Biochemist: The target is the DUF7644 domain-containing protein from Baoshanvirus, possibly just one domain of it: MIKWLKDNVFNYKIKTYQICFLYRNTQKLYLRIDATTPAKAVKEAKEYINRFSTNKNDYKFLGVEED

The starting binder is a nanobody, numbered sequentially rather than by an antibody scheme: QWQLVESGGGLVQAGGSLRLSCTASGFTYIIERMGWYRQTAGNEREWVAFISRGGNPDYADSVKGRFTISRDNAKNTVYLQMNSLKPEDTAVYYCATEGRPRGSTVRAVFYWGQGTPVTVSS

Structure prediction before any mutation:
Amino acid sequence: MIKWLKDNVFNYKIKTYQICFLYRNTQKLYLRIDATTPAKAVKEAKEYINRFSTNKNDYKFLGVEED
Amino acid sequence: QWQLVESGGGLVQAGGSLRLSCTASGFTYIIERMGWYRQTAGNEREWVAFISRGGNPDYADSVKGRFTISRDNAKNTVYLQMNSLKPEDTAVYYCATEGRPRGSTVRAVFYWGQGTPVTVSS
């Protein structure tokens, strides 16, 4: 890789995050997502749930932590 | 809609046996591992046993030789045969699944059931 490309690319380390949701106060769902920040990981987790859920409000966000 | 249906819990005397089962339905991805956690009152959940799609089991030391996990991939069902039960095995047992959705940035999905109570009396 050309050195100036590496030096000019935003050089954040990708980390693995665990995002926790509670389905209708009964079942816990954990997603593992690679992202540069916890906020980006949470956003991706919510977008993933929105794609398959019949009612996204059934999934309550409980938290995120670095894995 | 992803669902886990747990059954087989209850009250049993020490030395007795119970068989837990858990059926997964509506999952949009292949479930790589299925198994069980348990939780006693006031304590954190501890893992008990898990089994891969290939049928490779793994057990916590506290249950080795007494518990047997098995899986029917066609039915997406996991079973836990619990023999020689002790009062220390009293807990709520949670079915748990792990999968990897394809075509997504999500590396893994872990999904836990509502739990089924097991009480072992002396």

Every structure and binding outcome here is computed, not measured.

The first edit is F110E, in the binder's CDR3 loop. F110 has no contacts to describe, since the starting design has no reliable placement on the target. Would this variant lose grip?

Structural biologist: No, its predicted grip tightens, and it becomes the running best. E110 forms a backbone-to-backbone hydrogen bond with target Y30. That bond doesn't involve the side chain, so glutamate may help indirectly, perhaps by favoring an alignment that leaves it facing water.

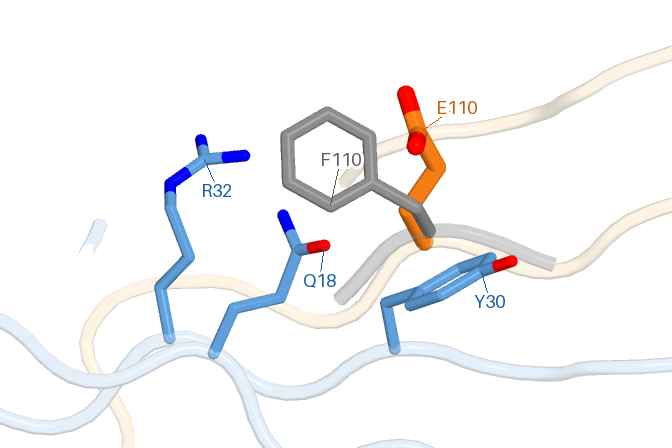
F110E near target Q18, Y30 and R32, with the old side chain gray, the new one orange and the target's residues blue. The close-ups each come from a single predicted structure, whose polar contacts are dashed; the text follows the consensus of the predictions, so the two can differ.

Biochemist: In CDR3, E98 forms a salt bridge with target R32, and S104 rests against target Y48. Does E98Q/S104L make a better binder?

Structural biologist: No, it is predicted to make a worse one. Neither new residue keeps a steady contact. Binder G103 also loses its hydrogen bond to target R51, and binder R107 its packing against target R32. The missing charge or the bulkier leucine could be responsible.

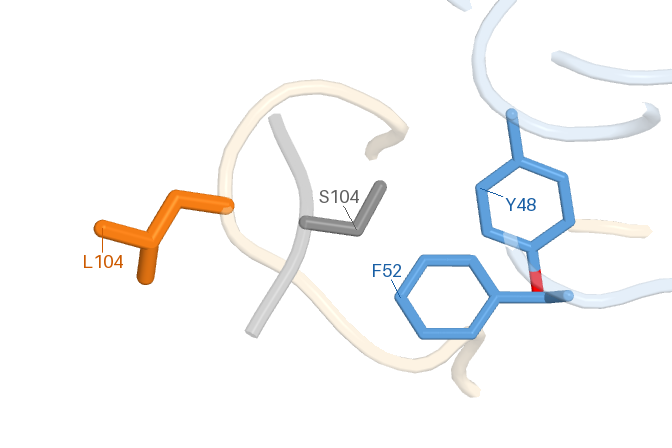
S104L beside target Y48 and F52.

Biochemist: Binder R107 pairs backbones with target R32, lies against R32 and D34, and makes a salt bridge to D34. E110 has its backbone bond to target Y30. Is R107L/E110Y better, worse or the same as the running best?

Structural biologist: Worse, by prediction, and the binder no longer settles into a clear position. Tyrosine restores an aromatic ring at 110, as in the starting design, which may be the trouble, but this pair doesn't separate the edits.

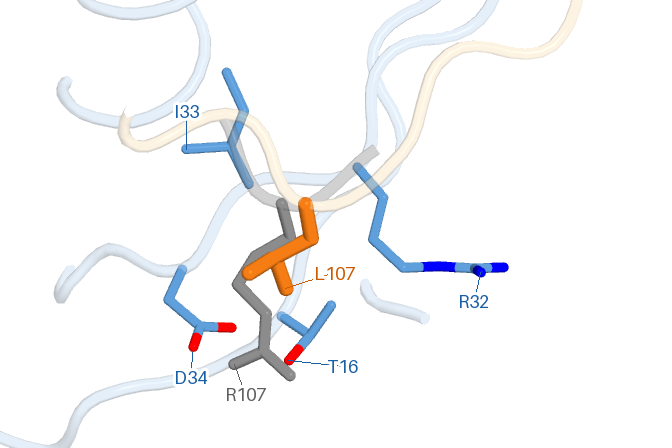
R107L with target T16, R32, I33 and D34.

Biochemist: Binder G103 and E110 use their backbones to bond to target R51 and Y30, respectively. True or false: G103Q/E110M changes binding very little.

Structural biologist: False; computed binding deteriorates sharply, leaving no dependable model of the complex. Glycine may permit a turn that glutamine resists, or methionine may be a poor substitute for glutamate.

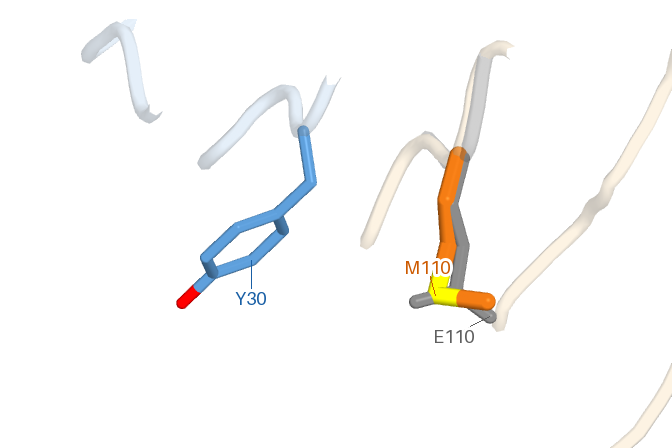
E110M next to target Y30.

Biochemist: V109, in CDR3, sits against target L29, L31 and Y48. Would a V109I variant lose grip?

Structural biologist: No, its modelled grip stays about the same, so the edit isn't kept. I109 touches L31 and Y48 but not L29, and the bond from binder G103 to target R51 goes. This hydrophobic patch seems to accept either branched side chain.

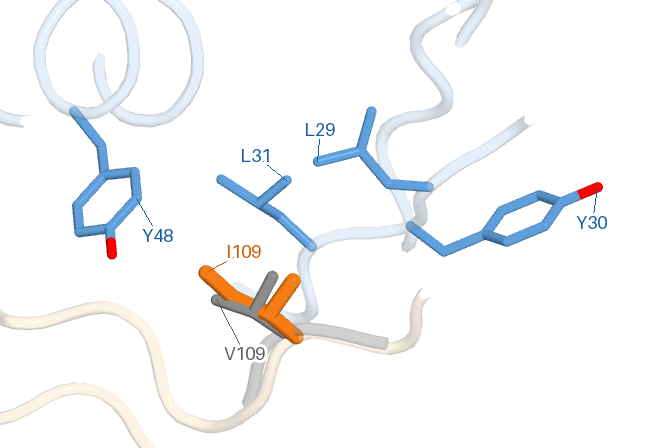
V109I among target L29, Y30, L31 and Y48.

Biochemist: Binder A108 leans on target R32 and pairs with its backbone, while binder Y111 touches target L29. Does A108Y/Y111I improve the binder?

Structural biologist: No, predicted binding is hardly different, and the running best still carries only F110E. Both new residues keep those contacts, suggesting some latitude in side chain. Binder Q1 gains a hydrogen bond to the backbone of target T54, but binder G103 and W112 lose their bonds to target R51 and Q27, and R107 stops packing against target R32.

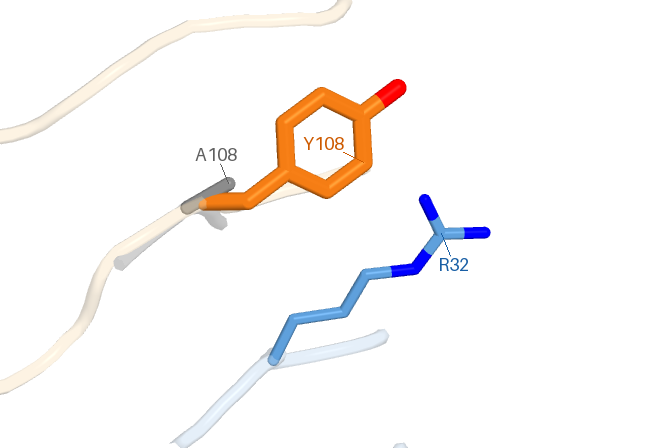
A108Y alongside target R32.

Biochemist: Binder R107 still has its backbone bond to target R32, its packing against R32 and D34, and its salt bridge to D34. Is R107E better, worse or the same?

Structural biologist: Far worse in the prediction, with no convincing bound arrangement. The likely reason is repulsion, since glutamate puts a negative charge beside the negative D34.

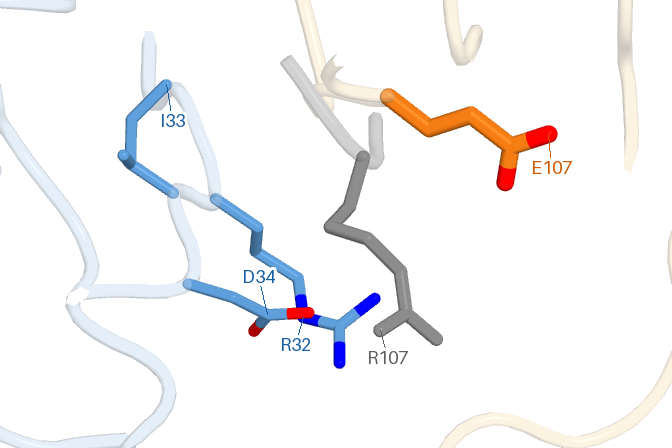
R107E near target R32, I33 and D34.

Biochemist: S104T/R107L replaces that same arginine beside target R32 and D34, along with the serine touching target Y48. True or false: binding changes very little.

Structural biologist: False; predicted binding improves, and both edits join the running best. T104 reaches target F52 as well as Y48, plausibly because its extra methyl group suits these aromatic helix residues. L107 keeps the backbone bond and the packing, so the salt bridge is dispensable here. Binder Y111 gains a hydrogen bond to target Q27, and framework W2 shifts from target Y23, Q27 and Y59 to L29 and Y48. Neither edit can take the credit alone.

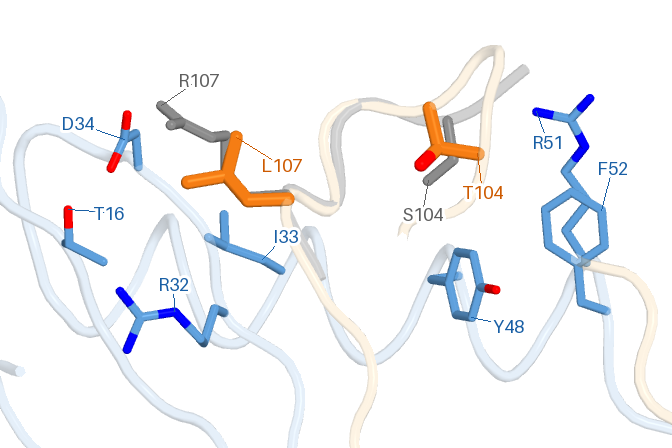
R107L and S104T with target T16, R32, I33, D34, Y48, R51 and F52.

Biochemist: So binder T104 now lies on target Y48 and F52, and L107 on target R32 and D34. Would T104V/L107F loosen the grip?

Structural biologist: Yes, the expected grip loosens greatly, and the binder's placement becomes uncertain. Valine is about threonine's size but lacks the hydroxyl, while phenylalanine is larger and stiffer than leucine. Either difference could upset the fit.

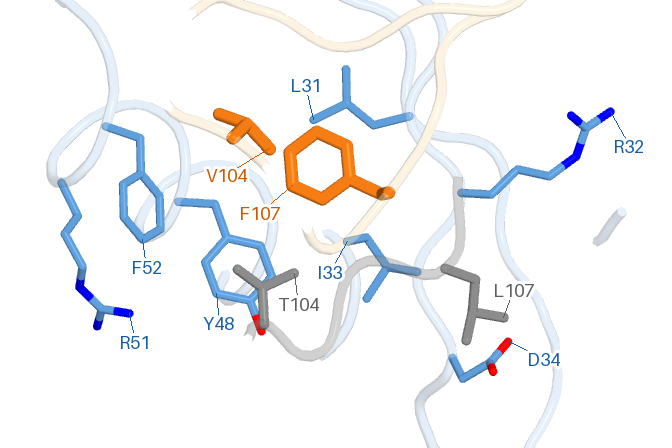
L107F and T104V with target L31, R32, I33, D34, Y48, R51 and F52.

Biochemist: In CDR3, T105 hydrogen-bonds to target E44, and V109 nestles against target L31 and Y48. Does T105I/V109S make a better binder?

Structural biologist: No, a far worse one as modelled, with no trustworthy interface. Isoleucine has no hydroxyl to offer E44, and serine brings a small polar group to a greasy patch, so both are plausible mismatches.

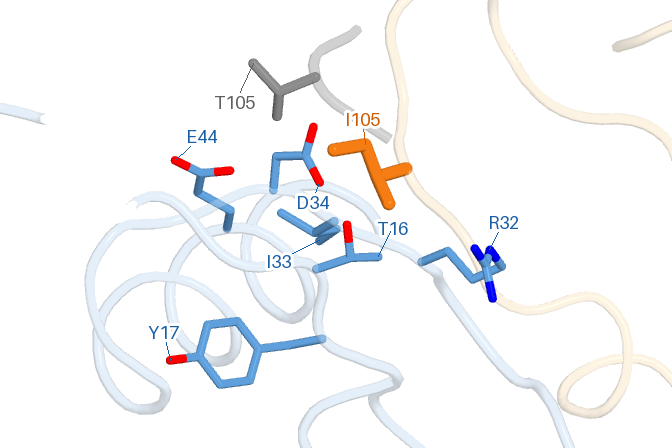
T105I, laid onto the earlier design's pose, with target T16, Y17, R32, I33, D34 and E44.

Biochemist: Take T105V alone, at the binder threonine that bonds to target E44. Is it better, worse or the same?

Structural biologist: Far worse, the prediction says, and no clear binding mode remains. Valine keeps threonine's shape while swapping its hydroxyl for a methyl, which points to the hydrogen bond with E44 as an important anchor.

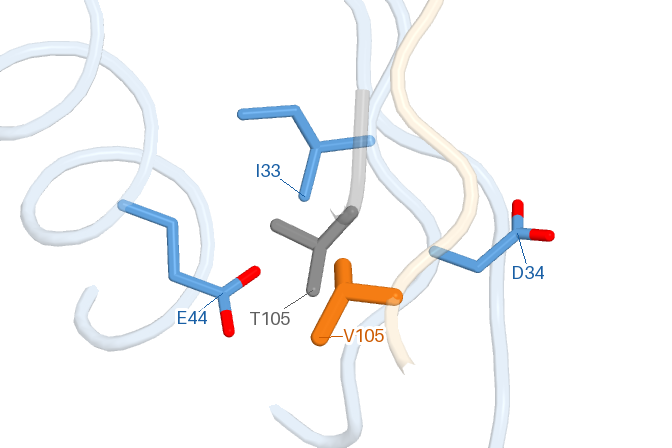
T105V near target I33, D34 and E44.

Biochemist: Binder Y111 hydrogen-bonds to target Q27 and lies along Q27, K28 and L29. True or false: Y111R makes little difference.

Structural biologist: False; modelled binding falls steeply, and the binder can't be placed with confidence. Isoleucine was tolerated here in an earlier pair, so the ring itself may not be essential. Arginine probably packs less well against L29 and brings a positive charge close to K28.

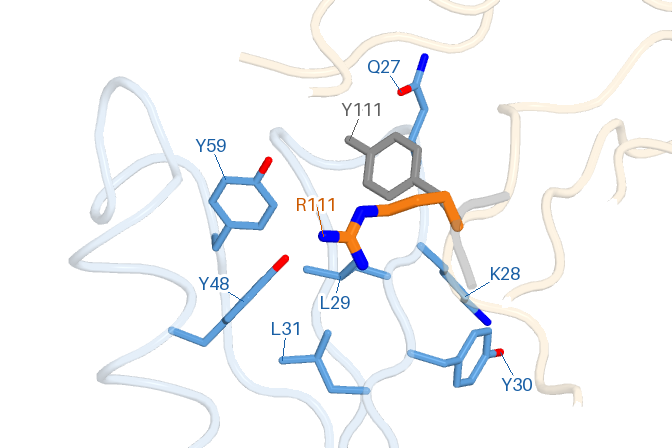
Y111R, laid onto the earlier design's pose, with target Q27, K28, L29, Y30, L31, Y48 and Y59.

Biochemist: Binder T104 contacts target Y48 and F52, and E110 pairs with the backbone of target Y30. Would a T104G/E110L variant lose grip?

Structural biologist: Yes, its computed grip is much looser, with no well-defined complex. Glycine removes the side chain that meets the two rings, and leucine makes 110 hydrophobic. Either or both may contribute.

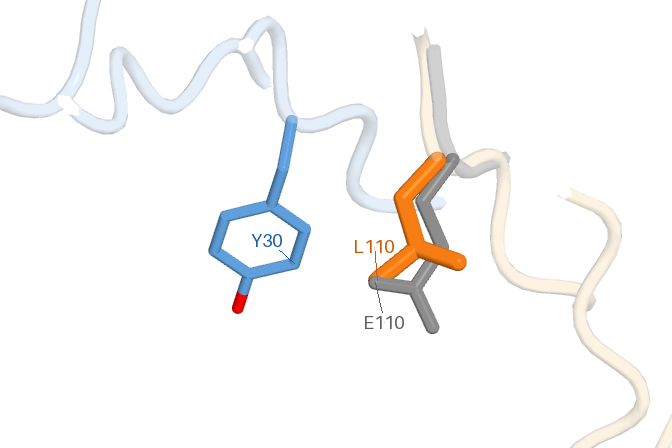
E110L next to target Y30.

Biochemist: P101, in CDR3, rests on target Y48, while E110 bonds to target Y30. Does P101M/E110M make the binder better?

Structural biologist: No, it is predicted to be much worse, and its position on the target is unresolved. Losing proline may slacken the loop, though methionine at 110 also appears in another design that fares badly.

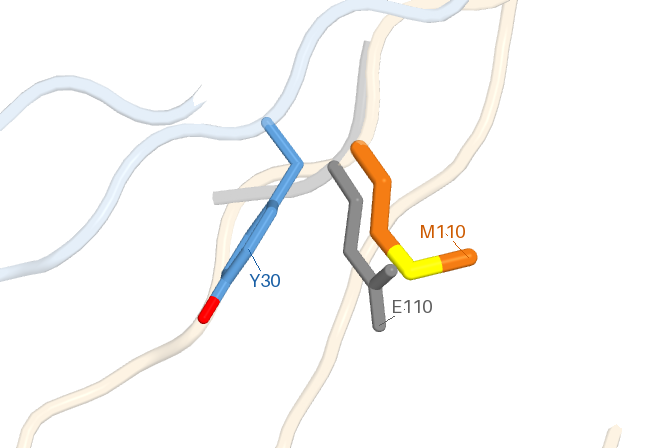
E110M beside target Y30.

Biochemist: I30, in the binder's CDR1, has no lasting contact with the target, and V109 touches target L31 and Y48. Is I30P/V109I better, worse or the same as the running best?

Structural biologist: Better, as predicted binding goes, and both edits are carried forward. I109 covers target L29 as well as L31 and Y48, while P30 makes no steady contact either. Binder W2 leaves target Y48 and returns to Y23, Q27 and Y59, and binder Q1 and A108 lose their packing against target Y23 and R32, respectively. Fuller hydrophobic packing may help, but V109I alone was neutral in an earlier background, and the contacts don't reveal what proline contributes.

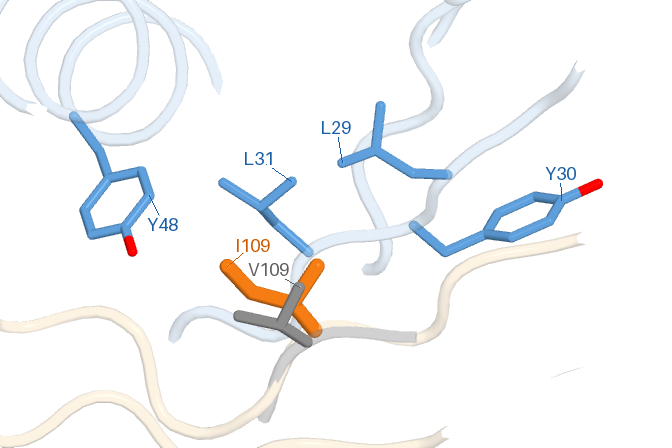
V109I with target L29, Y30, L31 and Y48.

Biochemist: Binder E110 holds target Y30 only through the backbone. True or false: E110L alone changes binding very little.

Structural biologist: False; predicted binding deteriorates greatly. L110 only grazes target L29 and Y30, the backbone pairing is gone, and binder W112 loses its bond to target Q27. So the side chain does matter. Phenylalanine, tyrosine and methionine here also occur in poorer designs, suggesting that large hydrophobic groups disfavor this backbone alignment, though the contacts don't show why.

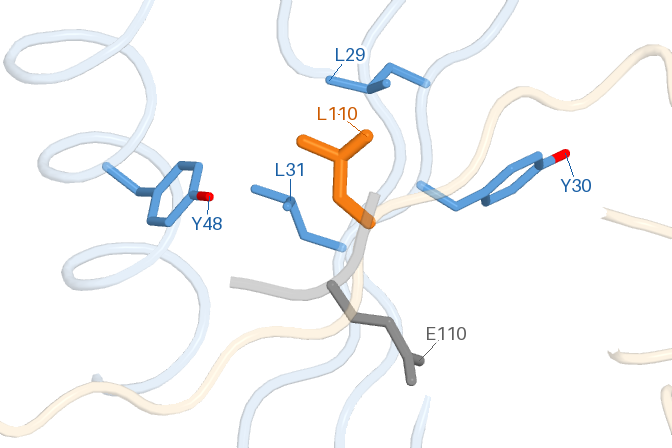
E110L, with the old binder laid onto the new pose, near target L29, Y30, L31 and Y48.

Biochemist: Binder T105 bonds to target E44, and A108 pairs backbones with target R32. Would T105G/A108G cost the binder its grip?

Structural biologist: Yes, the modelled grip weakens a great deal, and no reliable pose emerges. Losing the hydroxyl at 105 could be enough, judging by T105V, and two glycines may also make the loop too flexible.

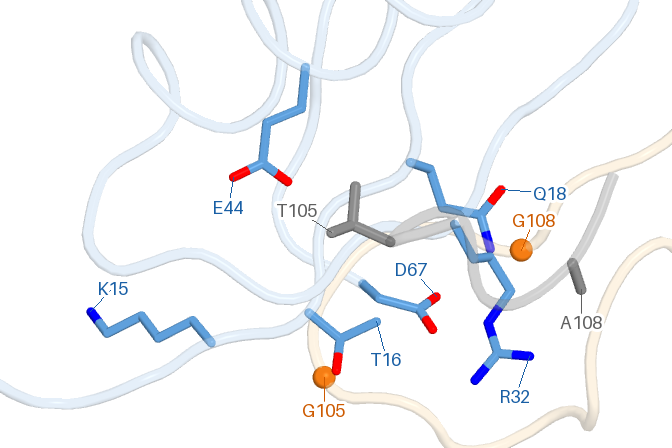
A108G and T105G, laid onto the earlier design's pose, with target K15, T16, Q18, R32, E44 and D67.

Biochemist: R102, in CDR3, has no consistent target contact, and A108 has that backbone pairing with target R32. Does R102P/A108S make a better binder?

Structural biologist: Yes, it is predicted to, and it becomes the running best. S108 keeps the pairing, and P102 has no steady partner, so the contacts don't explain the gain. Proline might stiffen the loop in a useful shape, or serine might suit a partly exposed site.

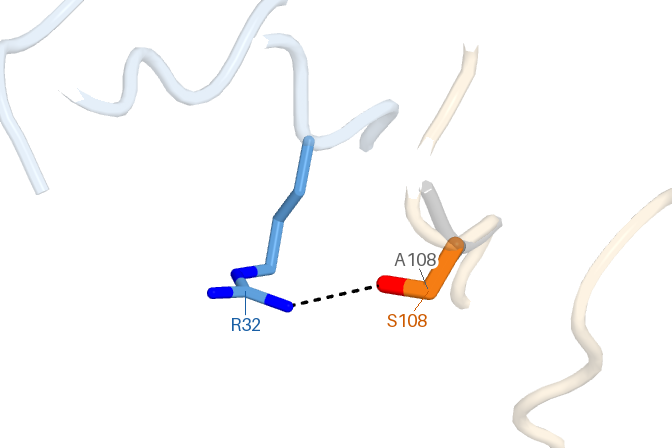
A108S alongside target R32.

Biochemist: Which design is best overall?

Structural biologist: That one, which carries I30P/R102P/S104T/R107L/A108S/V109I/F110E. It is predicted to bind far better than the start, and its interface is modelled with confidence.

Its sequence is: QWQLVESGGGLVQAGGSLRLSCTASGFTYPIERMGWYRQTAGNEREWVAFISRGGNPDYADSVKGRFTISRDNAKNTVYLQMNSLKPEDTAVYYCATEGRPPGTTVLSIEYWGQGTPVTVSS

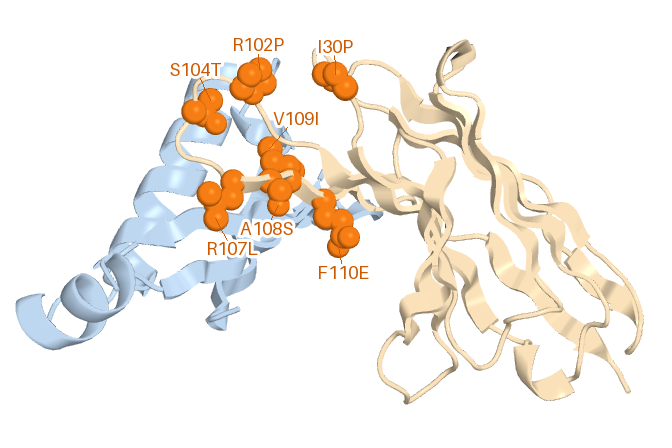
The whole final complex, with the target pale blue, the binder pale orange and the side chains that differ from the start as orange spheres.

Biochemist: What does this target want from a binder?

Structural biologist: The predictions favor a CDR3 that runs along a target strand, backbone to backbone: binder L107 and S108 pair with target R32, E110 with target Y30, and the adjoining framework W112 with target K28. Beside that, binder P101, T104, V106 and I109 cover a hydrophobic surface made of target L29, L31, I33, Y48 and F52. Framework W2, R45 and Q114 add contacts around target Y23, Q27, Y30 and Y59.

The clearest side-chain preferences in the binder are threonine at 105, for its hydrogen bond to target E44, and glutamate at 110. The predictions also favor valine or isoleucine at 109 and an uncharged residue at 111 that can pack against target L29. Threonine at 104, leucine at 107, serine at 108 and the prolines at 30 and 102 are supported only as parts of paired edits.

They argue against a negative charge at 107, arginine at 111, a large hydrophobic residue at 110 and loss of the hydroxyl at 105. Glycine at 104 or 108, phenylalanine at 107 and serine at 109 are also suspect, though each appears only alongside another edit.